# Editing an antibody against a Pseudomonadota transmembrane protein

The target is a transmembrane protein from Pseudomonadota, or possibly one domain of it: MSVVLASVAFWAAARLTLVGDLGKPEIVHFKARFKRLKTSERKQLEADLTAKKITDKEFLDRLLVDWELKDKAGSAVPYTEQQRAELVEDWDGFEAALVEAYFENGRKAREAAEVAKNSEPPSATTI

The starting binder is an antibody Fv, with heavy-chain and light-chain variable domains: VH: QVQLVQSGAEVKKPGSSVKVSCKASGGSIKIDDTSWVRQAPGQGLEWMGWILLLIDQTNYAQKFQGRVIITADESSNTAYMELNSLKSEDTAVYYCAKEYYEPVEIGGKYTYVPGHIWGQGTMVTVSS VL: DIVLTQTPLSLPVSLGDQASISCRSSQSLVNYFGYNMLHWYLQKPGQSPKLLIYKASNRASGVPDRFSGSGSGTDFTLKISRVEAEDLGVYFCSQDYNGYSITFGAGTKLELK

Computed backbone of the complex, before any changes:
Amino acid sequence: MSVVLASVAFWAAARLTLVGDLGKPEIVHFKARFKRLKTSERKQLEADLTAKKITDKEFLDRLLVDWELKDKAGSAVPYTEQQRAELVEDWDGFEAALVEAYFENGRKAREAAEVAKNSEPPSATTI
Amino acid sequence: QVQLVQSGAEVKKPGSSVKVSCKASGGSIKIDDTSWVRQAPGQGLEWMGWILLLIDQTNYAQKFQGRVIITADESSNTAYMELNSLKSEDTAVYYCAKEYYEPVEIGGKYTYVPGHIWGQGTMVTVSS
Amino acid sequence: DIVLTQTPLSLPVSLGDQASISCRSSQSLVNYFGYNMLHWYLQKPGQSPKLLIYKASNRASGVPDRFSGSGSGTDFTLKISRVEAEDLGVYFCSQDYNGYSITFGAGTKLELK
């Protein structure tokens, strides 16, 4: 276990599709926060999920650390194990939305952060 | 219906900077990527970078790293692209573009479908 | 960076012709979910680009069914079954396989003979 990895996380955009009052789809936008693992550990965990050696729940138990989610009234939904379990039970596709956030949107965020660390401004303007 | 309206054309001298605005209406600037793409006269499309306010992230194409600054302001629902140290080869039309997502039914369920909406473009001319 | 190579660069047609445009990627564009992250745009003269096909084969809203996309991995094709005057312009493929190397093909100009 690395102390640096335990303190490093990233946000990813998450989307949950619901059926609205008129039967029309409605998208709930929120963000989820995941641990940033070392490359070899990350690849192994992702491979285990793909090979069905672990479940979506087990994958998220390892990686998910927070969210910013609001209810219909605009009030924050706190990140707790109990709240997570309730949302998974109440809303079909909530776990899948979190996994999608990790793989699709989280990849963009991880790669963007890596480039920012390596960047330097160019020299002064030339004419 | 989502629309992107950009600021007007600009004429600049080499070595100066330009800041182009892109105001969204009918949708939020916060929840989807806003990309900037340019096109020199008679040339192809060149991606410059994107911003996603929801997660406080930007990403720049390597060619523009260090010269481009992309920002957005949630309260005005507006994204901005600033390009510094202008050269004559920066003469181009600059576009903002947004992803948008429409739910679709696939196999009897709903899924999220990305798409793009583009601003009208802003001509920036760099000449001495 | 992921390089996209379009062929042909110019495609002269008569109205009513079939048209076929190729885009080849320097690496596979298949993501974790199995989607091909390759998209097609049309830019008409004096206009902004417009999305036609996303994720290789899905028509965007409002796009006529004479447009179809196919291909997987590194090789992709846009087909127009019967060219109409409103289809003339420049076609670009684009990839967003990862957010860091978003790139475009050089374009294919569809024009009257």

The site has two parts. Heavy-chain loops cover target strands bearing Arg15, Thr17, Pro25 and Ile27, while light-chain aromatics rest against a target helix around Phe103. Further along that helix, target Lys108 forms salt bridges with heavy-chain Asp33 and Glu99.

All structures and outcomes here are computed predictions, untested by experiment. Residues are numbered sequentially along each chain, not by an antibody scheme. Each step edits the baseline, the best design so far.

## 1. Light-chain Y35F

Is Y35F worth synthesizing for tighter binding?

Prediction: Yes, likely worth it, and it becomes the baseline.

Light-chain Tyr35 only grazes target Glu104, and phenylalanine, lacking the hydroxyl, makes no lasting contact. The binder repositions: light-chain Tyr32 gains target Leu49, while heavy-chain Tyr112 leaves target Arg15 and light-chain Asn98 leaves target Glu111. These contacts do not readily explain the gain.

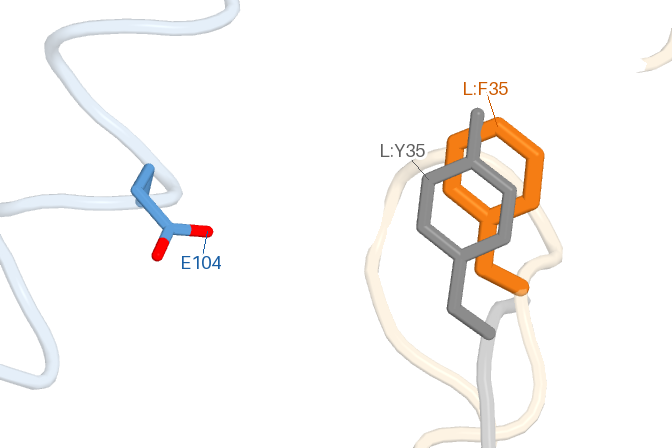
Light-chain Y35F near target Glu104, with the old side chain gray, the new one orange and target residues blue. Dashes in these pictures mark polar contacts in a single prediction; the discussion ignores those that don't recur across predictions.

## 2. Heavy-chain I31N

Does I31N enhance binding?

Prediction: No, binding is essentially unaltered, and the baseline stays.

Both isoleucine and asparagine lie against target His29. Since a polar amide serves about as well, this contact probably does not depend on a hydrophobic side chain.

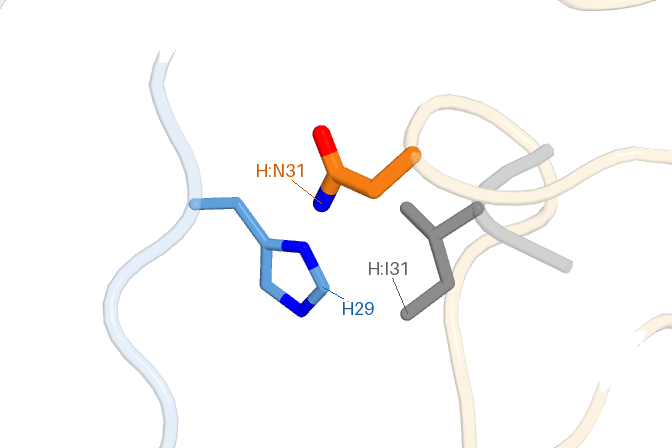
Heavy-chain I31N beside target His29.

## 3. Light-chain Y32V and G99D

What is the call on Y32V with G99D: keep, cut or indifferent?

Prediction: Cut; modelled binding worsens sharply.

In the baseline, light-chain Tyr32 nestles against target Leu49, Val99 and Phe103, and light-chain Gly99 brushes target Arg107 and Lys108. The variant cannot be placed reliably on the target. Valine may be too short, or aspartate may crowd the helix, but the two effects cannot be separated here.

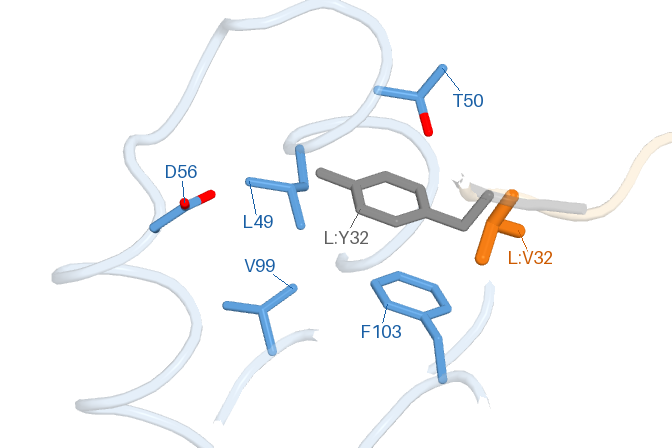
Light-chain Y32V overlaid on the baseline pose, near target Leu49, Val99 and Phe103.

## 4. Light-chain N31S and Y100M

Is N31S with Y100M harmful or helpful?

Prediction: Very harmful, apparently, so the pair is dropped.

Light-chain Asn31 has no stable target contact, while light-chain Tyr100 leans on target Glu111. With both replaced, no convincing binding arrangement emerges. Altered loop shape or the lost ring could be responsible, and neither edit is isolated.

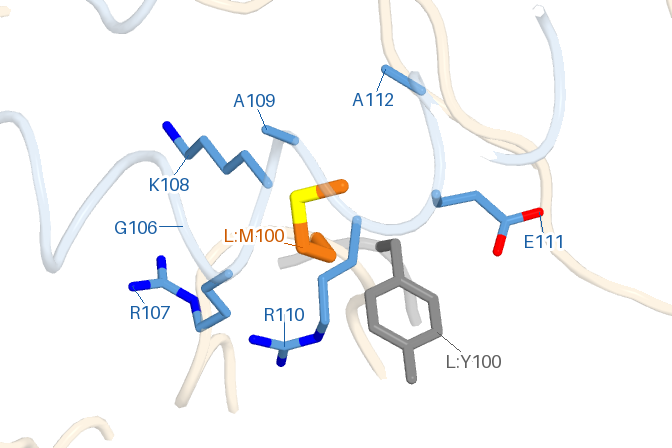
Light-chain Y100M overlaid on the baseline pose, beside target Gly106 through Ala112.

## 5. Heavy-chain K109R and light-chain N98I

Would the variant with K109R and N98I bind better or worse than the baseline?

Prediction: Neither; about the same, so the baseline stands.

Heavy-chain Arg109 just reaches target Ala96, where lysine had no regular partner. Light-chain Ile98 settles against target Arg107, which asparagine only skimmed. The binder also moves, letting heavy-chain Tyr112 hydrogen-bond to target Thr17. Extra contacts need not add up to better predicted binding.

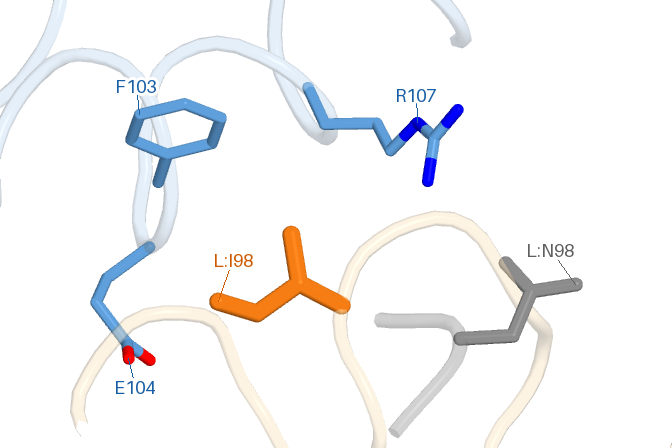
Light-chain N98I near target Phe103, Glu104 and Arg107, with the old binder overlaid on the new pose.

## 6. Heavy-chain Y110E

Is Y110E worth making if the goal is tighter binding?

Prediction: No, it probably binds far worse and is discarded.

Heavy-chain Tyr110 lies across target Thr17 and Pro25, and the glutamate variant finds no dependable fit. Aromatic rings stack well against proline, so a flexible, charged side chain is probably a poor substitute on this patch.

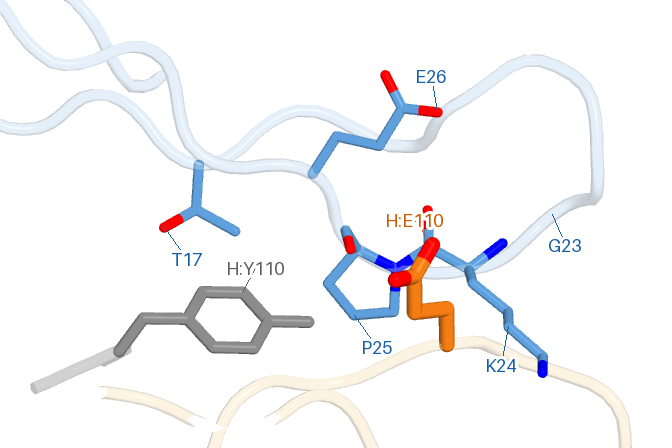
Heavy-chain Y110E overlaid on the baseline pose, near target Thr17, Pro25 and Glu26.

## 7. Light-chain G99K

Is binding enhanced by G99K?

Prediction: No, it is greatly diminished, and glycine stays.

Light-chain Gly99 sits at the edge of target Arg107 and Lys108. With lysine there, the binder's placement becomes uncertain. Charge repulsion is plausible, but aspartate also fared badly in the paired edit of step 3. A need for glycine's small size or backbone flexibility would fit both results.

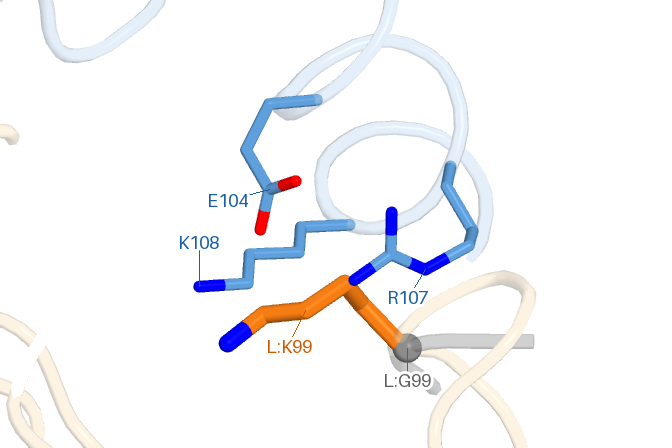
Light-chain G99K overlaid on the baseline pose, near target Glu104, Arg107 and Lys108.

## 8. Heavy-chain D33K

Keep, cut or indifferent on D33K?

Prediction: Cut; expected binding is much worse.

Heavy-chain Asp33 forms a salt bridge with target Lys108, and reversing its charge leaves no trustworthy model of the complex. The likely reason is that an attractive pair becomes two positive charges facing each other.

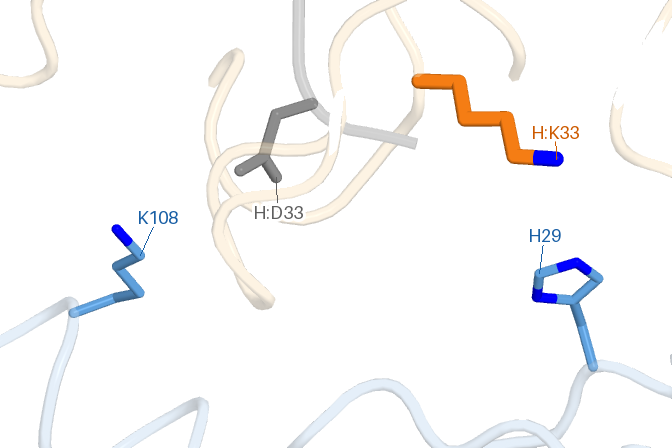
Heavy-chain D33K with target His29 and Lys108.

## 9. Light-chain Y32L

Does Y32L harm or help?

Prediction: It apparently does severe harm and is set aside.

Light-chain Tyr32 spans target Leu49, Val99 and Phe103, whereas the leucine variant has no clear way to sit on the target. Hydrophobicity alone seems insufficient for this patch. Tyrosine's reach, flat shape or hydroxyl may matter.

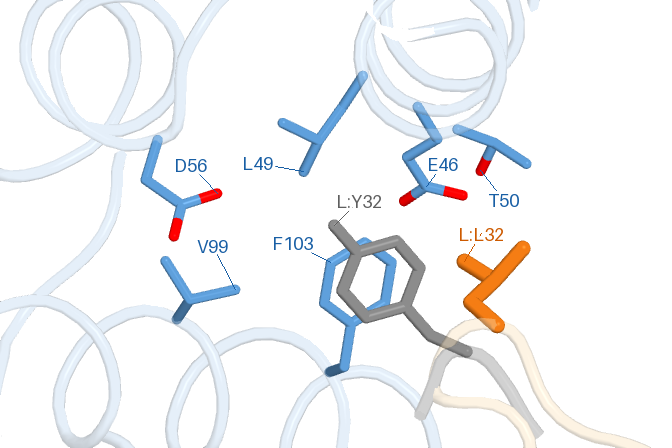
Light-chain Y32L overlaid on the baseline pose, near target Leu49, Val99 and Phe103.

## 10. Heavy-chain Q57K and light-chain Y100M

Would Q57K with Y100M bind better or worse?

Prediction: Better than the baseline, and both edits carry forward.

Heavy-chain Gln57 rests on target Ala109. Lysine extends that contact to target Ala112 and Glu114, hydrogen-bonds to the backbone of both alanines and forms a salt bridge with the glutamate. A positive charge generally suits the exposed carbonyls at a helix's C-terminal end.

Light-chain Met100 keeps tyrosine's contact with target Glu111 and adds target Arg107, Lys108 and Ala112, perhaps because it can bend along the surface. As the binder shifts, heavy-chain Trp50, Ile51 and Ile55 gain target Ala112, Val115 and Ala109, respectively.

Neither edit can take sole credit. Y100M also appeared in step 4, which casts suspicion on light-chain N31S there without settling the matter.

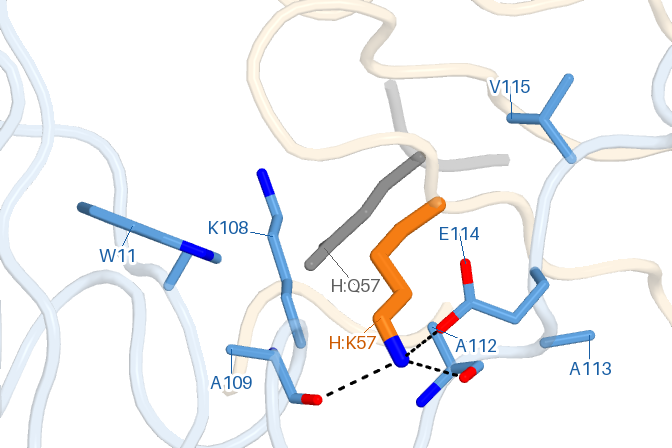
Heavy-chain Q57K with target Ala109, Ala112, Glu114 and their neighbours.

## 11. Light-chain Y32F

Does Y32F merit synthesis as a tighter binder?

Prediction: No, it probably binds much worse, so tyrosine stays.

Light-chain Tyr32 now rests against target Phe103. Removing only its hydroxyl leaves the complex without a reliable pose, suggesting that the ring is not enough. The baseline shows no hydrogen bond from that hydroxyl to the target, so the contacts leave its importance unexplained.

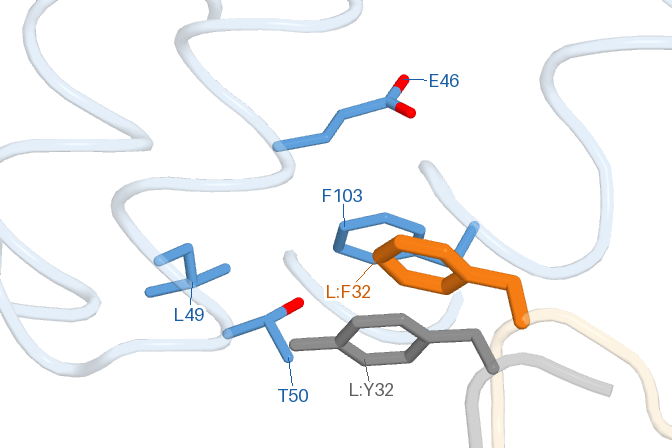
Light-chain Y32F overlaid on the baseline pose, near target Glu46, Leu49, Thr50 and Phe103.

## 12. Heavy-chain Y112H

Does Y112H enhance binding to the target?

Prediction: Yes, it is enhanced, and this becomes the baseline.

Both rings sit against target Arg15 and Ile27, but tyrosine hydrogen-bonds to target Glu100 on the helix, and histidine to target Thr17 on a strand. The smaller polar ring may let the loop seat better on the strands.

In the adjusted pose, heavy-chain Asp32 forms a salt bridge with target Arg15, and heavy-chain Asn59 hydrogen-bonds to the backbone of target Lys108. Heavy-chain Ile55 trades target Ala109 for Lys31, while heavy-chain Trp50 and Ile51 give up their gains from step 10.

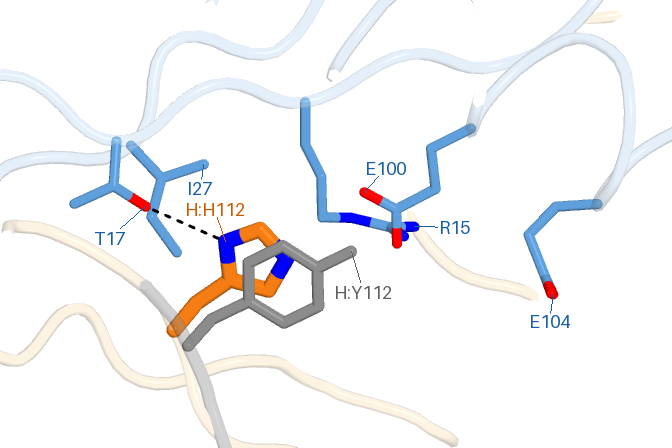
Heavy-chain Y112H with target Arg15, Thr17, Ile27 and Glu100.

## 13. Heavy-chain Y101D

What is the verdict on Y101D: keep, cut or indifferent?

Prediction: Cut; computed binding falls steeply.

Heavy-chain Tyr101 lies against target Arg15. Aspartate offers a complementary charge, yet yields no credible pose. The arginine probably favors a broad aromatic face here, and it already has an acidic partner in heavy-chain Asp32.

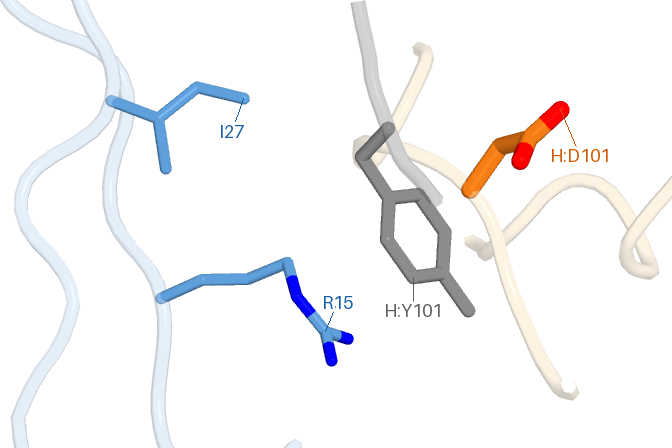
Heavy-chain Y101D overlaid on the baseline pose, near target Arg15 and Ile27.

## 14. Heavy-chain L52D and light-chain D96L

Are L52D and D96L together harmful or helpful?

Prediction: Harmful, apparently, and neither is kept.

Heavy-chain Leu52 lightly touches target Ala13. Aspartate instead forms a salt bridge with target Lys108, but heavy-chain Glu99 and Asn59 lose their bonds to that residue. Light-chain Asp96 holds target Arg107 through a salt bridge and a backbone hydrogen bond, and leucine retains neither.

The binder shifts, gaining some packing around target Ala109, Ala112 and Glu114 and losing some at target Lys31. Plausibly, one target charge merely swaps partners while another loses its own, though the blame cannot be divided between the edits.

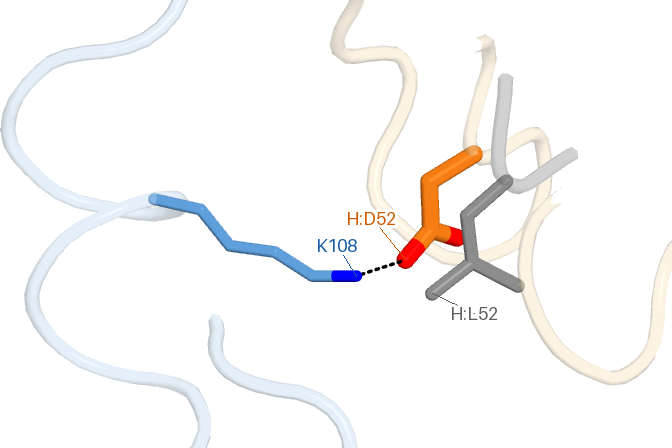
Heavy-chain L52D beside target Lys108, with the old binder overlaid on the new pose.

## 15. Light-chain N31L and F33V

Would N31L with F33V bind better or worse than the baseline?

Prediction: Neither; it is about level, and the baseline stays.

Light-chain Leu31 presses against target Phe103 and Glu104, where asparagine only grazed the latter. Light-chain Val33 gives up phenylalanine's contacts with target Val99, Glu100 and Phe103 and just brushes target Thr50. Heavy-chain contacts also rearrange as the binder moves, including a new backbone hydrogen bond from Asp56 to target Val115. The gains and losses may cancel.

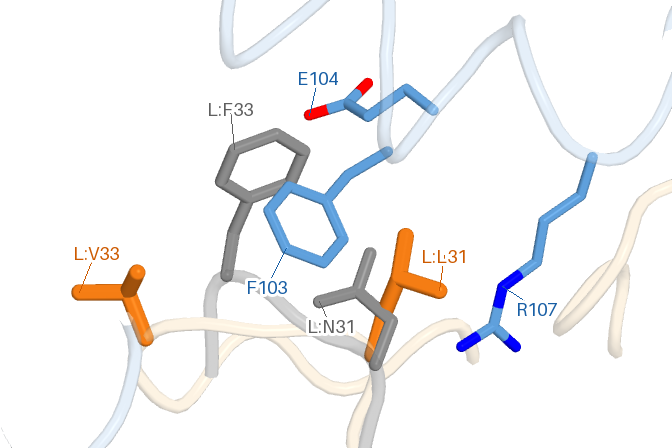
Light-chain F33V and N31L near target Phe103, Glu104 and Arg107, with the old binder overlaid on the new pose.

## 16. Light-chain F35Y

Is F35Y worth synthesizing for tighter binding?

Prediction: Probably not; binding looks unchanged, and phenylalanine stays.

Neither residue keeps a contact with the target. Undoing step 1 has no clear cost now, so that edit's benefit may have depended on the earlier sequence and pose.

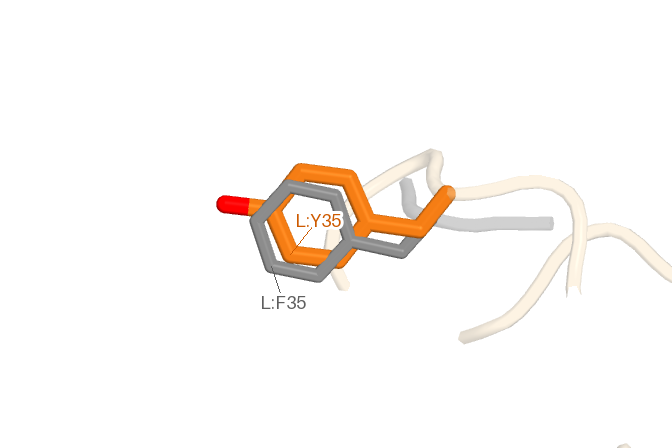
Light-chain F35Y, with no target residue close enough to draw.

## The final design

The best design overall carries heavy-chain Q57K and Y112H with light-chain Y35F and Y100M: VH: QVQLVQSGAEVKKPGSSVKVSCKASGGSIKIDDTSWVRQAPGQGLEWMGWILLLIDKTNYAQKFQGRVIITADESSNTAYMELNSLKSEDTAVYYCAKEYYEPVEIGGKYTHVPGHIWGQGTMVTVSS VL: DIVLTQTPLSLPVSLGDQASISCRSSQSLVNYFGFNMLHWYLQKPGQSPKLLIYKASNRASGVPDRFSGSGSGTDFTLKISRVEAEDLGVYFCSQDYNGMSITFGAGTKLELK

It is predicted to bind far better than the start, with moderate confidence in the modelled interface.

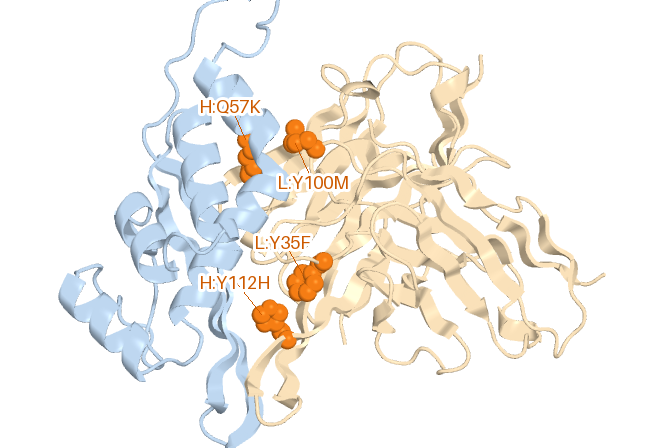
The final complex, with the target pale blue, the binder pale orange and side chains that differ from the start as orange spheres.

## What this target wants from a binder

On the strands, the predictions favor rings: heavy-chain Tyr101 against target Arg15, heavy-chain Tyr110 over target Thr17 and Pro25, and the compact heavy-chain His112 hydrogen-bonded to target Thr17. Heavy-chain Leu54 and Ile55 add hydrophobic packing around target Trp11 and Lys31, though neither is varied here.

On the helices, they favor tyrosine at light-chain 32, beside target Leu49 and Phe103, and glycine at light-chain 99. They also favor acidic partners for the target's positive charges: heavy-chain Asp33 and Glu99 for Lys108, and probably light-chain Asp96 for Arg107. Heavy-chain Lys57 and light-chain Met100 are favored as a pair, although most of their new contacts from step 10 are no longer evident in the final model.

The predictions argue against acids in place of heavy-chain Tyr101 or Tyr110, a positive charge at heavy-chain 33 or light-chain 99, and even a conservative replacement of light-chain Tyr32. They leave more room at heavy-chain 31 and 109 and light-chain 98, where the edits tried make little difference.